The nanobody covers a mostly helical surface of its target, a stress-response A/B barrel domain-containing protein from Mortierellaceae. All effects described here are computed rather than measured, and come from assessing the interface in structures that are themselves predictions.

Target sequence: MAFIHIILLKFKESVTEQDAQEILRNLANIKNTLPGVIESVQLGVNFNHRSKGFTHGFTMVFKDRSALDTYIKAPEHVNVAKQYVHPNMEDILAFDYETADFSAPTL

Starting nanobody sequence: DVQLVESGGGLVQAGGSLRLSCAASGFTFGSHVVYWGRQAPGKGREWVSGIGPGGSSTAYASSVKGRFTISRDNAKNTLYLQMNNLKPEDTALYYCAKLKGDYDFDDYWGQGTQVTVSS

This is the structural model for those sequences.
Amino acid sequence: MAFIHIILLKFKESVTEQDAQEILRNLANIKNTLPGVIESVQLGVNFNHRSKGFTHGFTMVFKDRSALDTYIKAPEHVNVAKQYVHPNMEDILAFDYETADFSAPTL
Amino acid sequence: DVQLVESGGGLVQAGGSLRLSCAASGFTFGSHVVYWGRQAPGKGREWVSGIGPGGSSTAYASSVKGRFTISRDNAKNTLYLQMNNLKPEDTALYYCAKLKGDYDFDDYWGQGTQVTVSS
């Protein structure tokens, strides 16, 4: 089973697309600065109008809850969040879940 | 209650050094990322440096990298910032901080200690 960490980003009006791309690059780089913790990360720009105003986002995959907890507490994440993310956000939506096999029999 | 109390600020000439301390209480200090921020007159808060629970994982703002060194003493529940080769643009209220919770983006802050660098 895997743990899925989804973050949607709504930037302040003053944030340009160039600024947003720099923020996403620093978020992506956490996989490199914190090796062995993030299974995968994918980041992108929203193209759906039913987004409640969130324009960018990412999905990270962790092999277990311990890896997710390590990431959340890691200075590599916290420092990027405090330097790049929090100052530039109008809002953040976090959606975390453990994957389950919904096609599996109950017995 | 979470308390963060900074000390060690003062007036120093450009090129000089200061060492800031932050005494922490009300949480398990050794289990948390802690960081230094600063606020210059007329500016917003700026993240300066952060350090992981074990003390070996550090990060710095580009404006201070190579000049400032963050450290911690978990036995004393104290966070430090060694500031070398100080510049007038380093003049600010310096404060230590930690996130309120692991999944939060709000922080607990200290009152701060003033650093003034004269040219």

In the starting model, binder Val33, Tyr35, Trp47, Ser57, Ala59 and Leu99 lie along the target's helical stretch from Pro75 to Gln83. In CDR3, Asp102 and Asp107 form salt bridges with target Lys73 and Lys82, respectively, while Tyr103 meets target Asp69 and Ile72, and Phe105 rests against target His86. Numbering is sequential along each chain and follows no antibody scheme. Every edit is made to the best binder so far, called the incumbent.

## Design 1: Val33Tyr

Judged against the starting nanobody, the Val33Tyr variant's predicted hold on the target is firmer. Valine at this CDR1 position lies against target Pro75 and Val78. Tyrosine keeps that packing and also contacts and hydrogen-bonds to target Asn79, which binder Trp47 no longer packs against. A ring with a polar tip seems to suit this partly nonpolar, partly polar patch. The edit is carried forward.

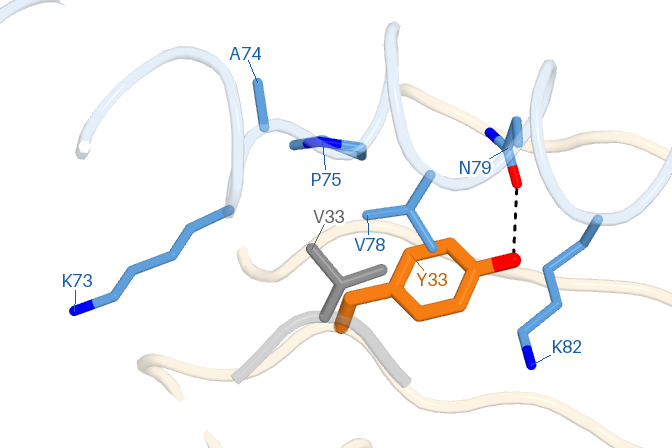
Val33Tyr, with the old side chain in gray, the new one in orange, and target residues including Pro75, Val78 and Asn79 in blue. These views use one predicted model apiece and draw its polar contacts as dashes; some don't hold up in repeat predictions, and the text doesn't count them.

## Design 2: Asp107Asn

When it comes to Asp107Asn, modelled binding gets worse. The CDR3 salt bridge to target Lys82 disappears, and the nanobody adopts a different pose in which Asn107 only grazes target Lys12. Asparagine is close to aspartate in shape, so the missing charge is the likely cause. Asp107 stays.

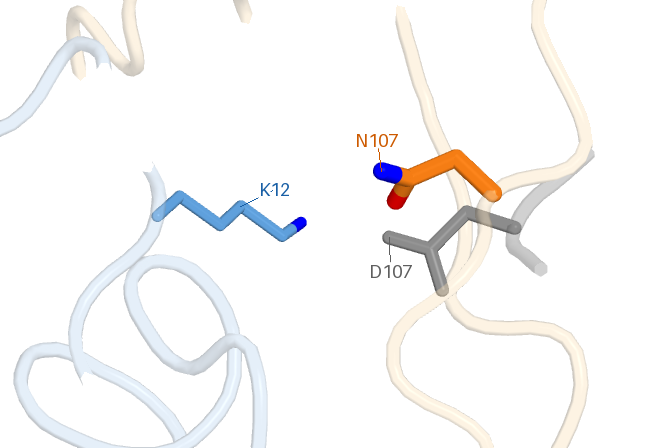
Asp107Asn near target Lys12, with the old binder laid onto the new pose.

## Design 3: Tyr33Ile

In mutant Tyr33Ile, predicted binding is greatly diminished. Isoleucine sits against target Lys73, Pro75 and Val78 but gives up the packing and hydrogen bond with Asn79. Nonpolar contact alone appears to be a poor substitute, and the incumbent stands.

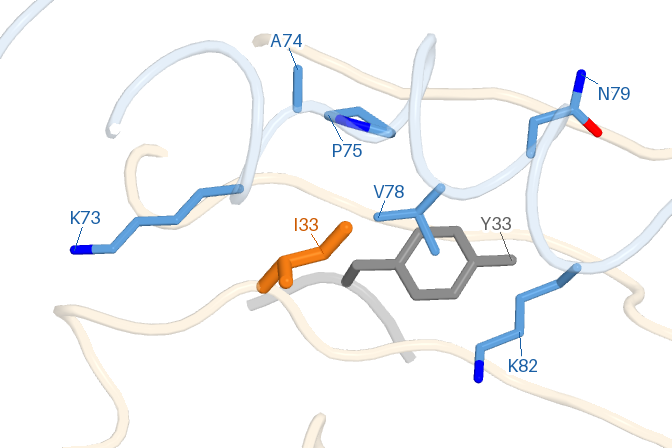
Tyr33Ile beside target Lys73, Pro75, Val78 and Asn79.

## Design 4: Asp104Ala

Against the incumbent, the Asp104Ala variant's computed hold is about as firm. This CDR3 aspartate only brushes target His86, and alanine makes no lasting contact, which suggests that the side chain contributes little. The edit is not adopted.

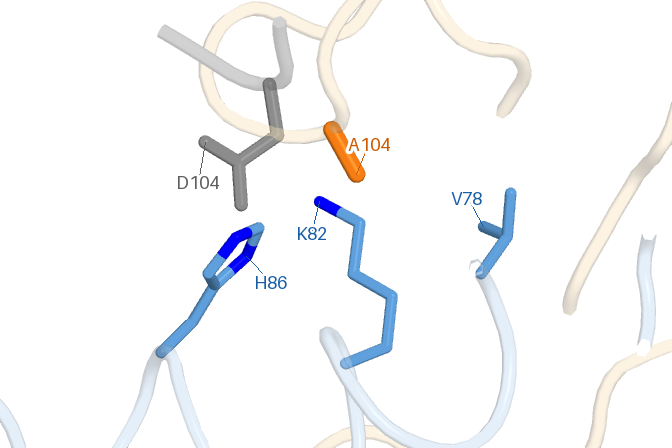
Asp104Ala with target Val78, Lys82 and His86.

## Design 5: Leu99Gly

With Leu99Gly, predicted binding gets far worse. Leu99 of CDR3 rests on target Val78, whereas the variant cannot be placed reliably on the target. Glycine removes a nonpolar side chain and may also make the loop too flexible. Leu99 is retained.

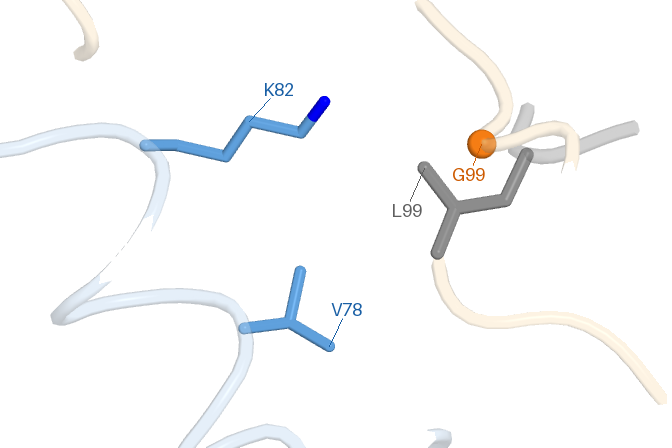
Leu99Gly with target Val78 and Lys82.

## Design 6: Gly50Leu

In mutant Gly50Leu, modelled binding is sharply diminished. Gly50 of CDR2 lies just within reach of target Asn79, and with leucine no dependable pose emerges. There may be no room here for a bulky side chain. The edit is dropped.

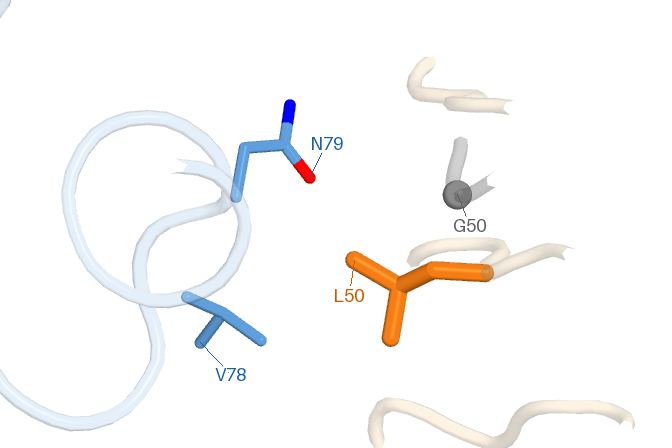
Gly50Leu with target Val78 and Asn79.

## Design 7: Leu99Asn

Compared with the incumbent, the Leu99Asn variant's expected hold is looser. Packing against target Val78 gives way to a hydrogen bond with Lys82, and binder Ser57 loses its hydrogen bond to target Glu76. The new polar contact apparently does not repay these losses, and the incumbent remains.

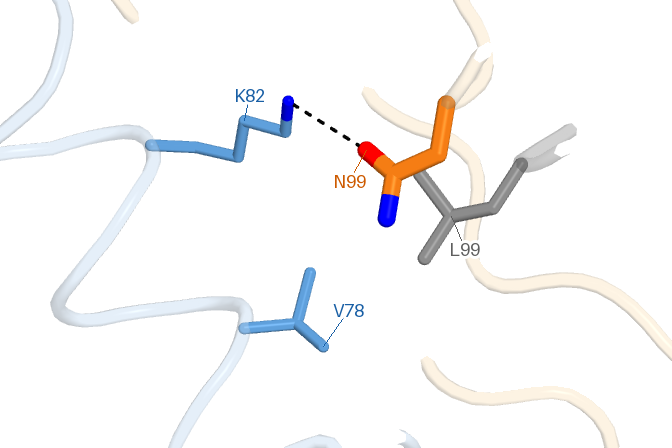
Leu99Asn beside target Val78 and Lys82.

## Design 8: Ala59His, Leu99Asp, Asp104Trp

When Ala59His, Leu99Asp and Asp104Trp are combined, computed binding gets much worse. The original residues meet target Asn79, Val78 and, marginally, His86, respectively, but the variant has no trustworthy pose. Added bulk or a charge beside target Val78 could be responsible, though the effects cannot be separated. None of the edits is kept.

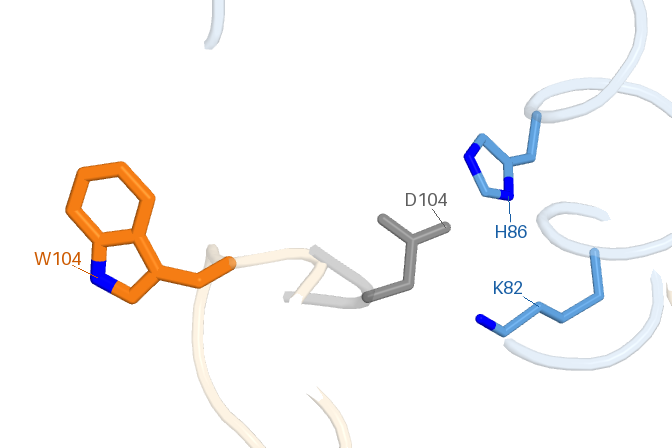
Asp104Trp near target Lys82 and His86, with the variant laid onto the earlier design's pose.

## Design 9: Tyr33Met, Ser57Thr, Asp104Thr

In the mutant carrying Tyr33Met, Ser57Thr and Asp104Thr, predicted binding is diminished. Met33 covers target Pro75 and Val78 but misses Asn79. Thr57 keeps serine's hydrogen bond to target Glu76 but loses the backbone bond to Asn79, and Thr104 has no stable partner. Elsewhere, binder Tyr103 gains a hydrogen bond to target Asp69, and binder Asp102 leaves target Ile72. Weaker engagement of target Asn79 is a plausible cause, although no edit is isolated. The incumbent stands.

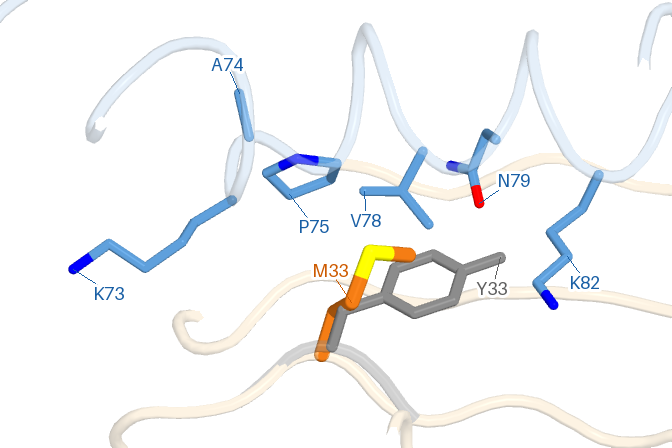
Tyr33Met with target Pro75, Val78 and Asn79.

## Design 10: Ser57Gly

Judged against the incumbent, the Ser57Gly variant's modelled hold is firmer. This CDR2 position gives up its packing on target Pro75 and its hydrogen bond to Glu76, yet keeps the backbone bond to Asn79. Binder Trp47 also regains contact with target Asn79. Removing the side chain may let the nanobody settle more comfortably against the helix. This design becomes the incumbent.

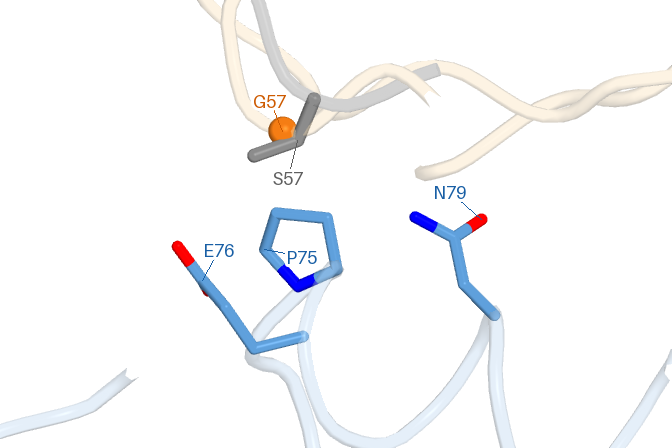
Ser57Gly beside target Pro75, Glu76 and Asn79.

## Design 11: Tyr33Arg

As for Tyr33Arg, predicted binding gets far worse. Tyrosine spans target Pro75, Val78 and Asn79, while the arginine variant finds no convincing placement. A flexible, positive side chain probably fits badly on a patch flanked by target Lys73 and Lys82. Tyr33 stays.

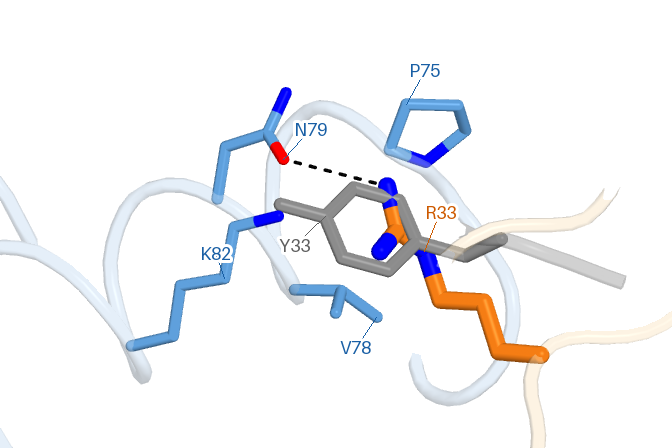
Tyr33Arg with target Pro75, Val78, Asn79 and Lys82.

## Design 12: Ser31Asp, Leu99Pro, Asp106Gly

In the mutant combining Ser31Asp, Leu99Pro and Asp106Gly, computed binding is enhanced. Position 31 in CDR1 has no persistent target contact before or after. In CDR3, Pro99 lies against target Lys82 where leucine met Val78, and Gly106 skims the same lysine where aspartate had no steady partner. Proline and glycine may favor a better-fitting loop shape, but no single edit can be credited. All three are carried forward.

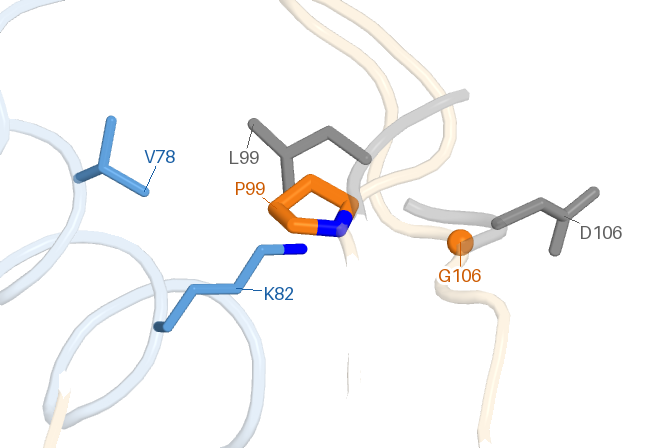
Leu99Pro and Asp106Gly with target Val78 and Lys82.

## Design 13: Tyr35Lys

Against the new incumbent, the Tyr35Lys variant's predicted hold is far looser. Tyr35 of CDR1 lies against target Lys82, and the variant yields no reliable complex. The edit removes an aromatic surface and would bring like charges together, either of which could explain the result. It is discarded.

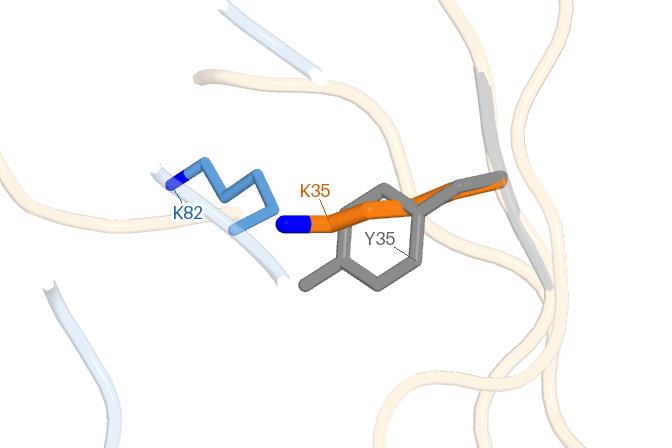
Tyr35Lys near target Lys82, with the variant laid onto the earlier design's pose.

## Design 14: Tyr33His, Pro99Asp, Tyr103Phe

With Tyr33His, Pro99Asp and Tyr103Phe together, modelled binding gets much worse. His33 still hydrogen-bonds to target Asn79, and Asp99 adds a salt bridge to target Lys82. However, Phe103 lacks tyrosine's hydroxyl, loses the hydrogen bond to target Asp96, and shifts from target Ile72 to Ile7 and Ala94. Binder Asp102 also loses its contacts with target Ile72 and Lys73. The disturbance of CDR3 seems to outweigh the new salt bridge, whichever edit causes it. The incumbent is unchanged.

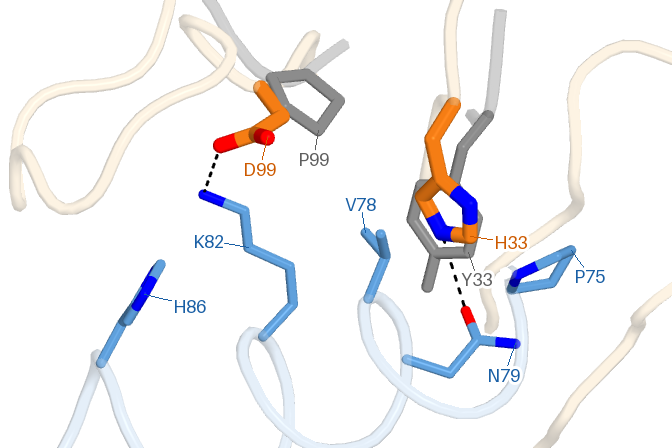
Tyr33His and Pro99Asp with target Pro75, Val78, Asn79, Lys82 and His86.

## Design 15: Tyr33Met

In the single mutant Tyr33Met, expected binding is diminished. Methionine keeps contact with target Val78 but loses Pro75 and Asn79, including the hydrogen bond. This again suggests that hydrophobic bulk is not enough here. The edit is not kept.

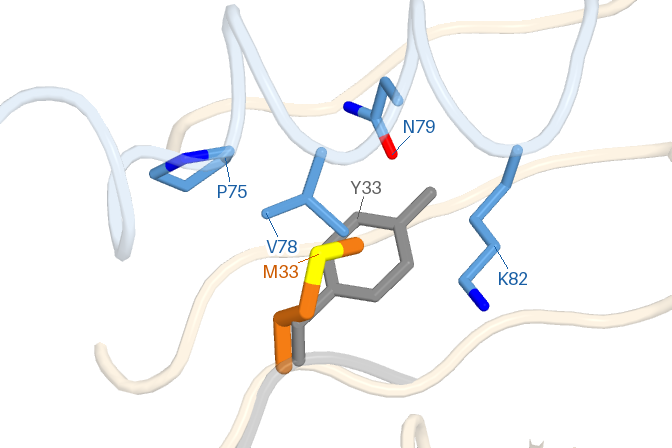
Tyr33Met beside target Pro75, Val78, Asn79 and Lys82.

## Design 16: Tyr33Asn

Compared with the incumbent, the Tyr33Asn variant's predicted hold is neither clearly firmer nor looser. Asparagine still lies against target Pro75 and Val78, and it hydrogen-bonds to the backbone of target Lys73 in place of Asn79. A smaller neutral residue can apparently serve if it combines packing with a hydrogen bond. The incumbent keeps Tyr33.

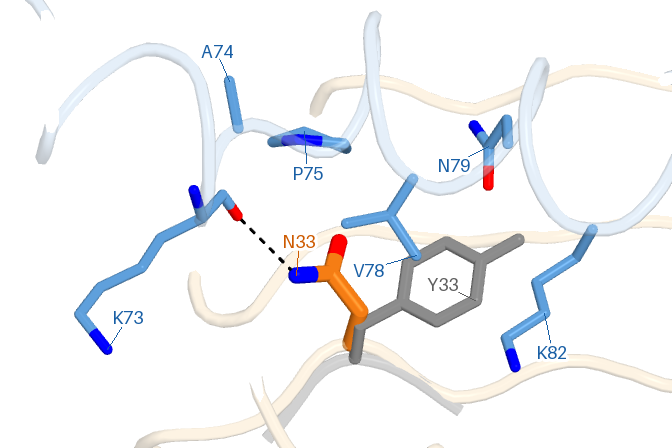
Tyr33Asn with target Lys73, Pro75, Val78 and Asn79.

## Design 17: Ser56Ile

When it comes to Ser56Ile, computed binding gets far worse. Either residue at this CDR2 position makes only glancing contact with target Pro75, although binder Tyr103 loses its hydrogen bond to target Asp96 in the variant. The local contacts do not explain so large a change. Ser56 stays.

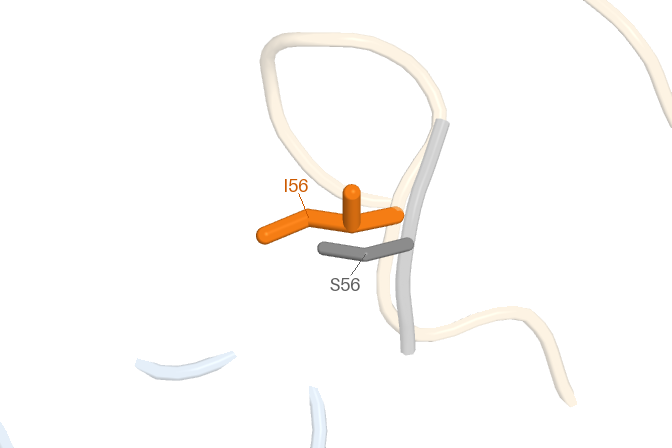
Ser56Ile, with no target residue close enough to be drawn.

## Design 18: Tyr33Ile, Asp102Val, Phe105Ser

In the mutant bearing Tyr33Ile, Asp102Val and Phe105Ser, modelled binding is greatly diminished. Ile33 loses target Asn79, and Val102 stays on target Ile72 without the salt bridge to Lys73. Ser105 has no lasting contact where phenylalanine nestled against target His86, Met89 and Ile92. Tyr33Ile alone is already very costly in design 3, so the share of the other edits is unknown. None is adopted.

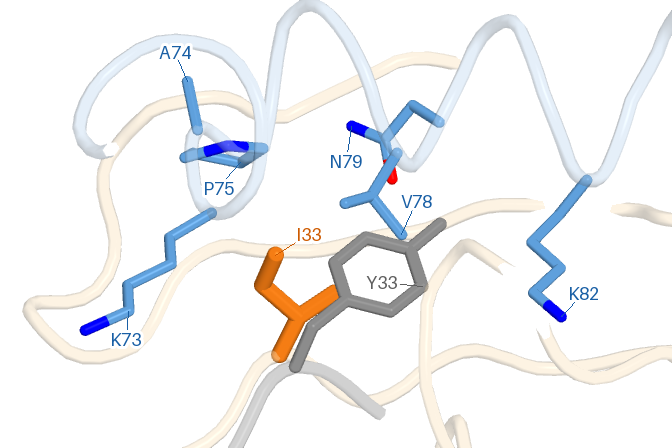
Tyr33Ile with target Pro75, Val78 and Asn79.

## Design 19: Tyr35Gln

Judged against the incumbent, the Tyr35Gln variant's predicted hold is much looser. Glutamine still lies against target Lys82, but binder Tyr103 loses its hydrogen bond to target Asp96. Together with Tyr35Lys, this suggests that the ring provides support that flexible polar side chains do not. Tyr35 is retained.

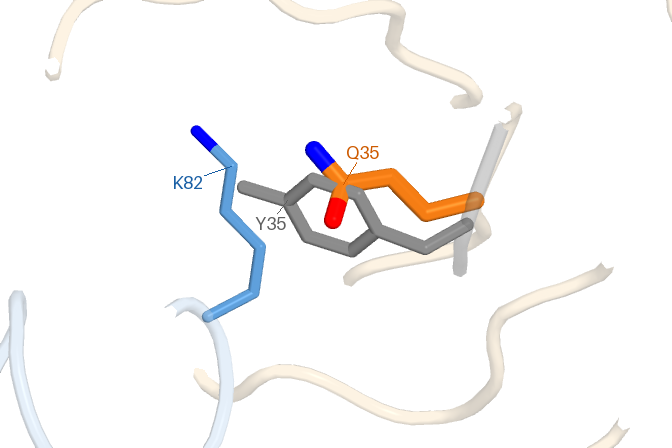
Tyr35Gln beside target Lys82.

## The final design and the target's preferences

Design 12 is the best overall, with far better predicted binding than the starting nanobody and a confidently modelled interface. It carries Ser31Asp, Val33Tyr, Ser57Gly, Leu99Pro and Asp106Gly.

Final nanobody sequence: DVQLVESGGGLVQAGGSLRLSCAASGFTFGDHYVYWGRQAPGKGREWVSGIGPGGSGTAYASSVKGRFTISRDNAKNTLYLQMNNLKPEDTALYYCAKPKGDYDFGDYWGQGTQVTVSS

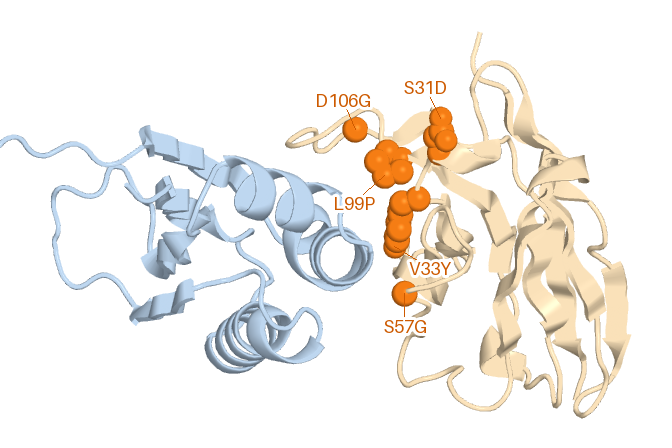
The whole final complex, with the target in pale blue, the binder in pale orange, and side chains that differ from the start as orange spheres.

The predictions favor a binder that closely surrounds target Asn79 and Lys82. At binder position 33, they prefer a neutral side chain that covers target Pro75 and Val78 while making a hydrogen bond, as tyrosine and asparagine do. Around target Asn79, binder Trp47 and Ala59 supply packing and Gly57 a backbone hydrogen bond. Target Lys82 is best served by an aromatic ring at binder position 35 and a negative charge at 107, with a nonpolar residue such as proline at 99.

The favored model extends the interface through CDR3. Binder Asp102 pairs with target Lys73, binder Tyr103 meets target Ile72 and Asp96, and binder Phe105 covers target His86, Met89 and Ile92. An acid and two aromatic residues appear suitable there, although these positions are edited only in combinations. Binder position 104 tolerates alanine.

On the binder, the predictions argue against a positive charge at 33 or 35, a purely nonpolar side chain at 33, glutamine at 35, glycine or asparagine at 99, and loss of the charge at 107. They also disfavor bulky aliphatic residues at 50 and 56, even though the small residues there scarcely reach the target.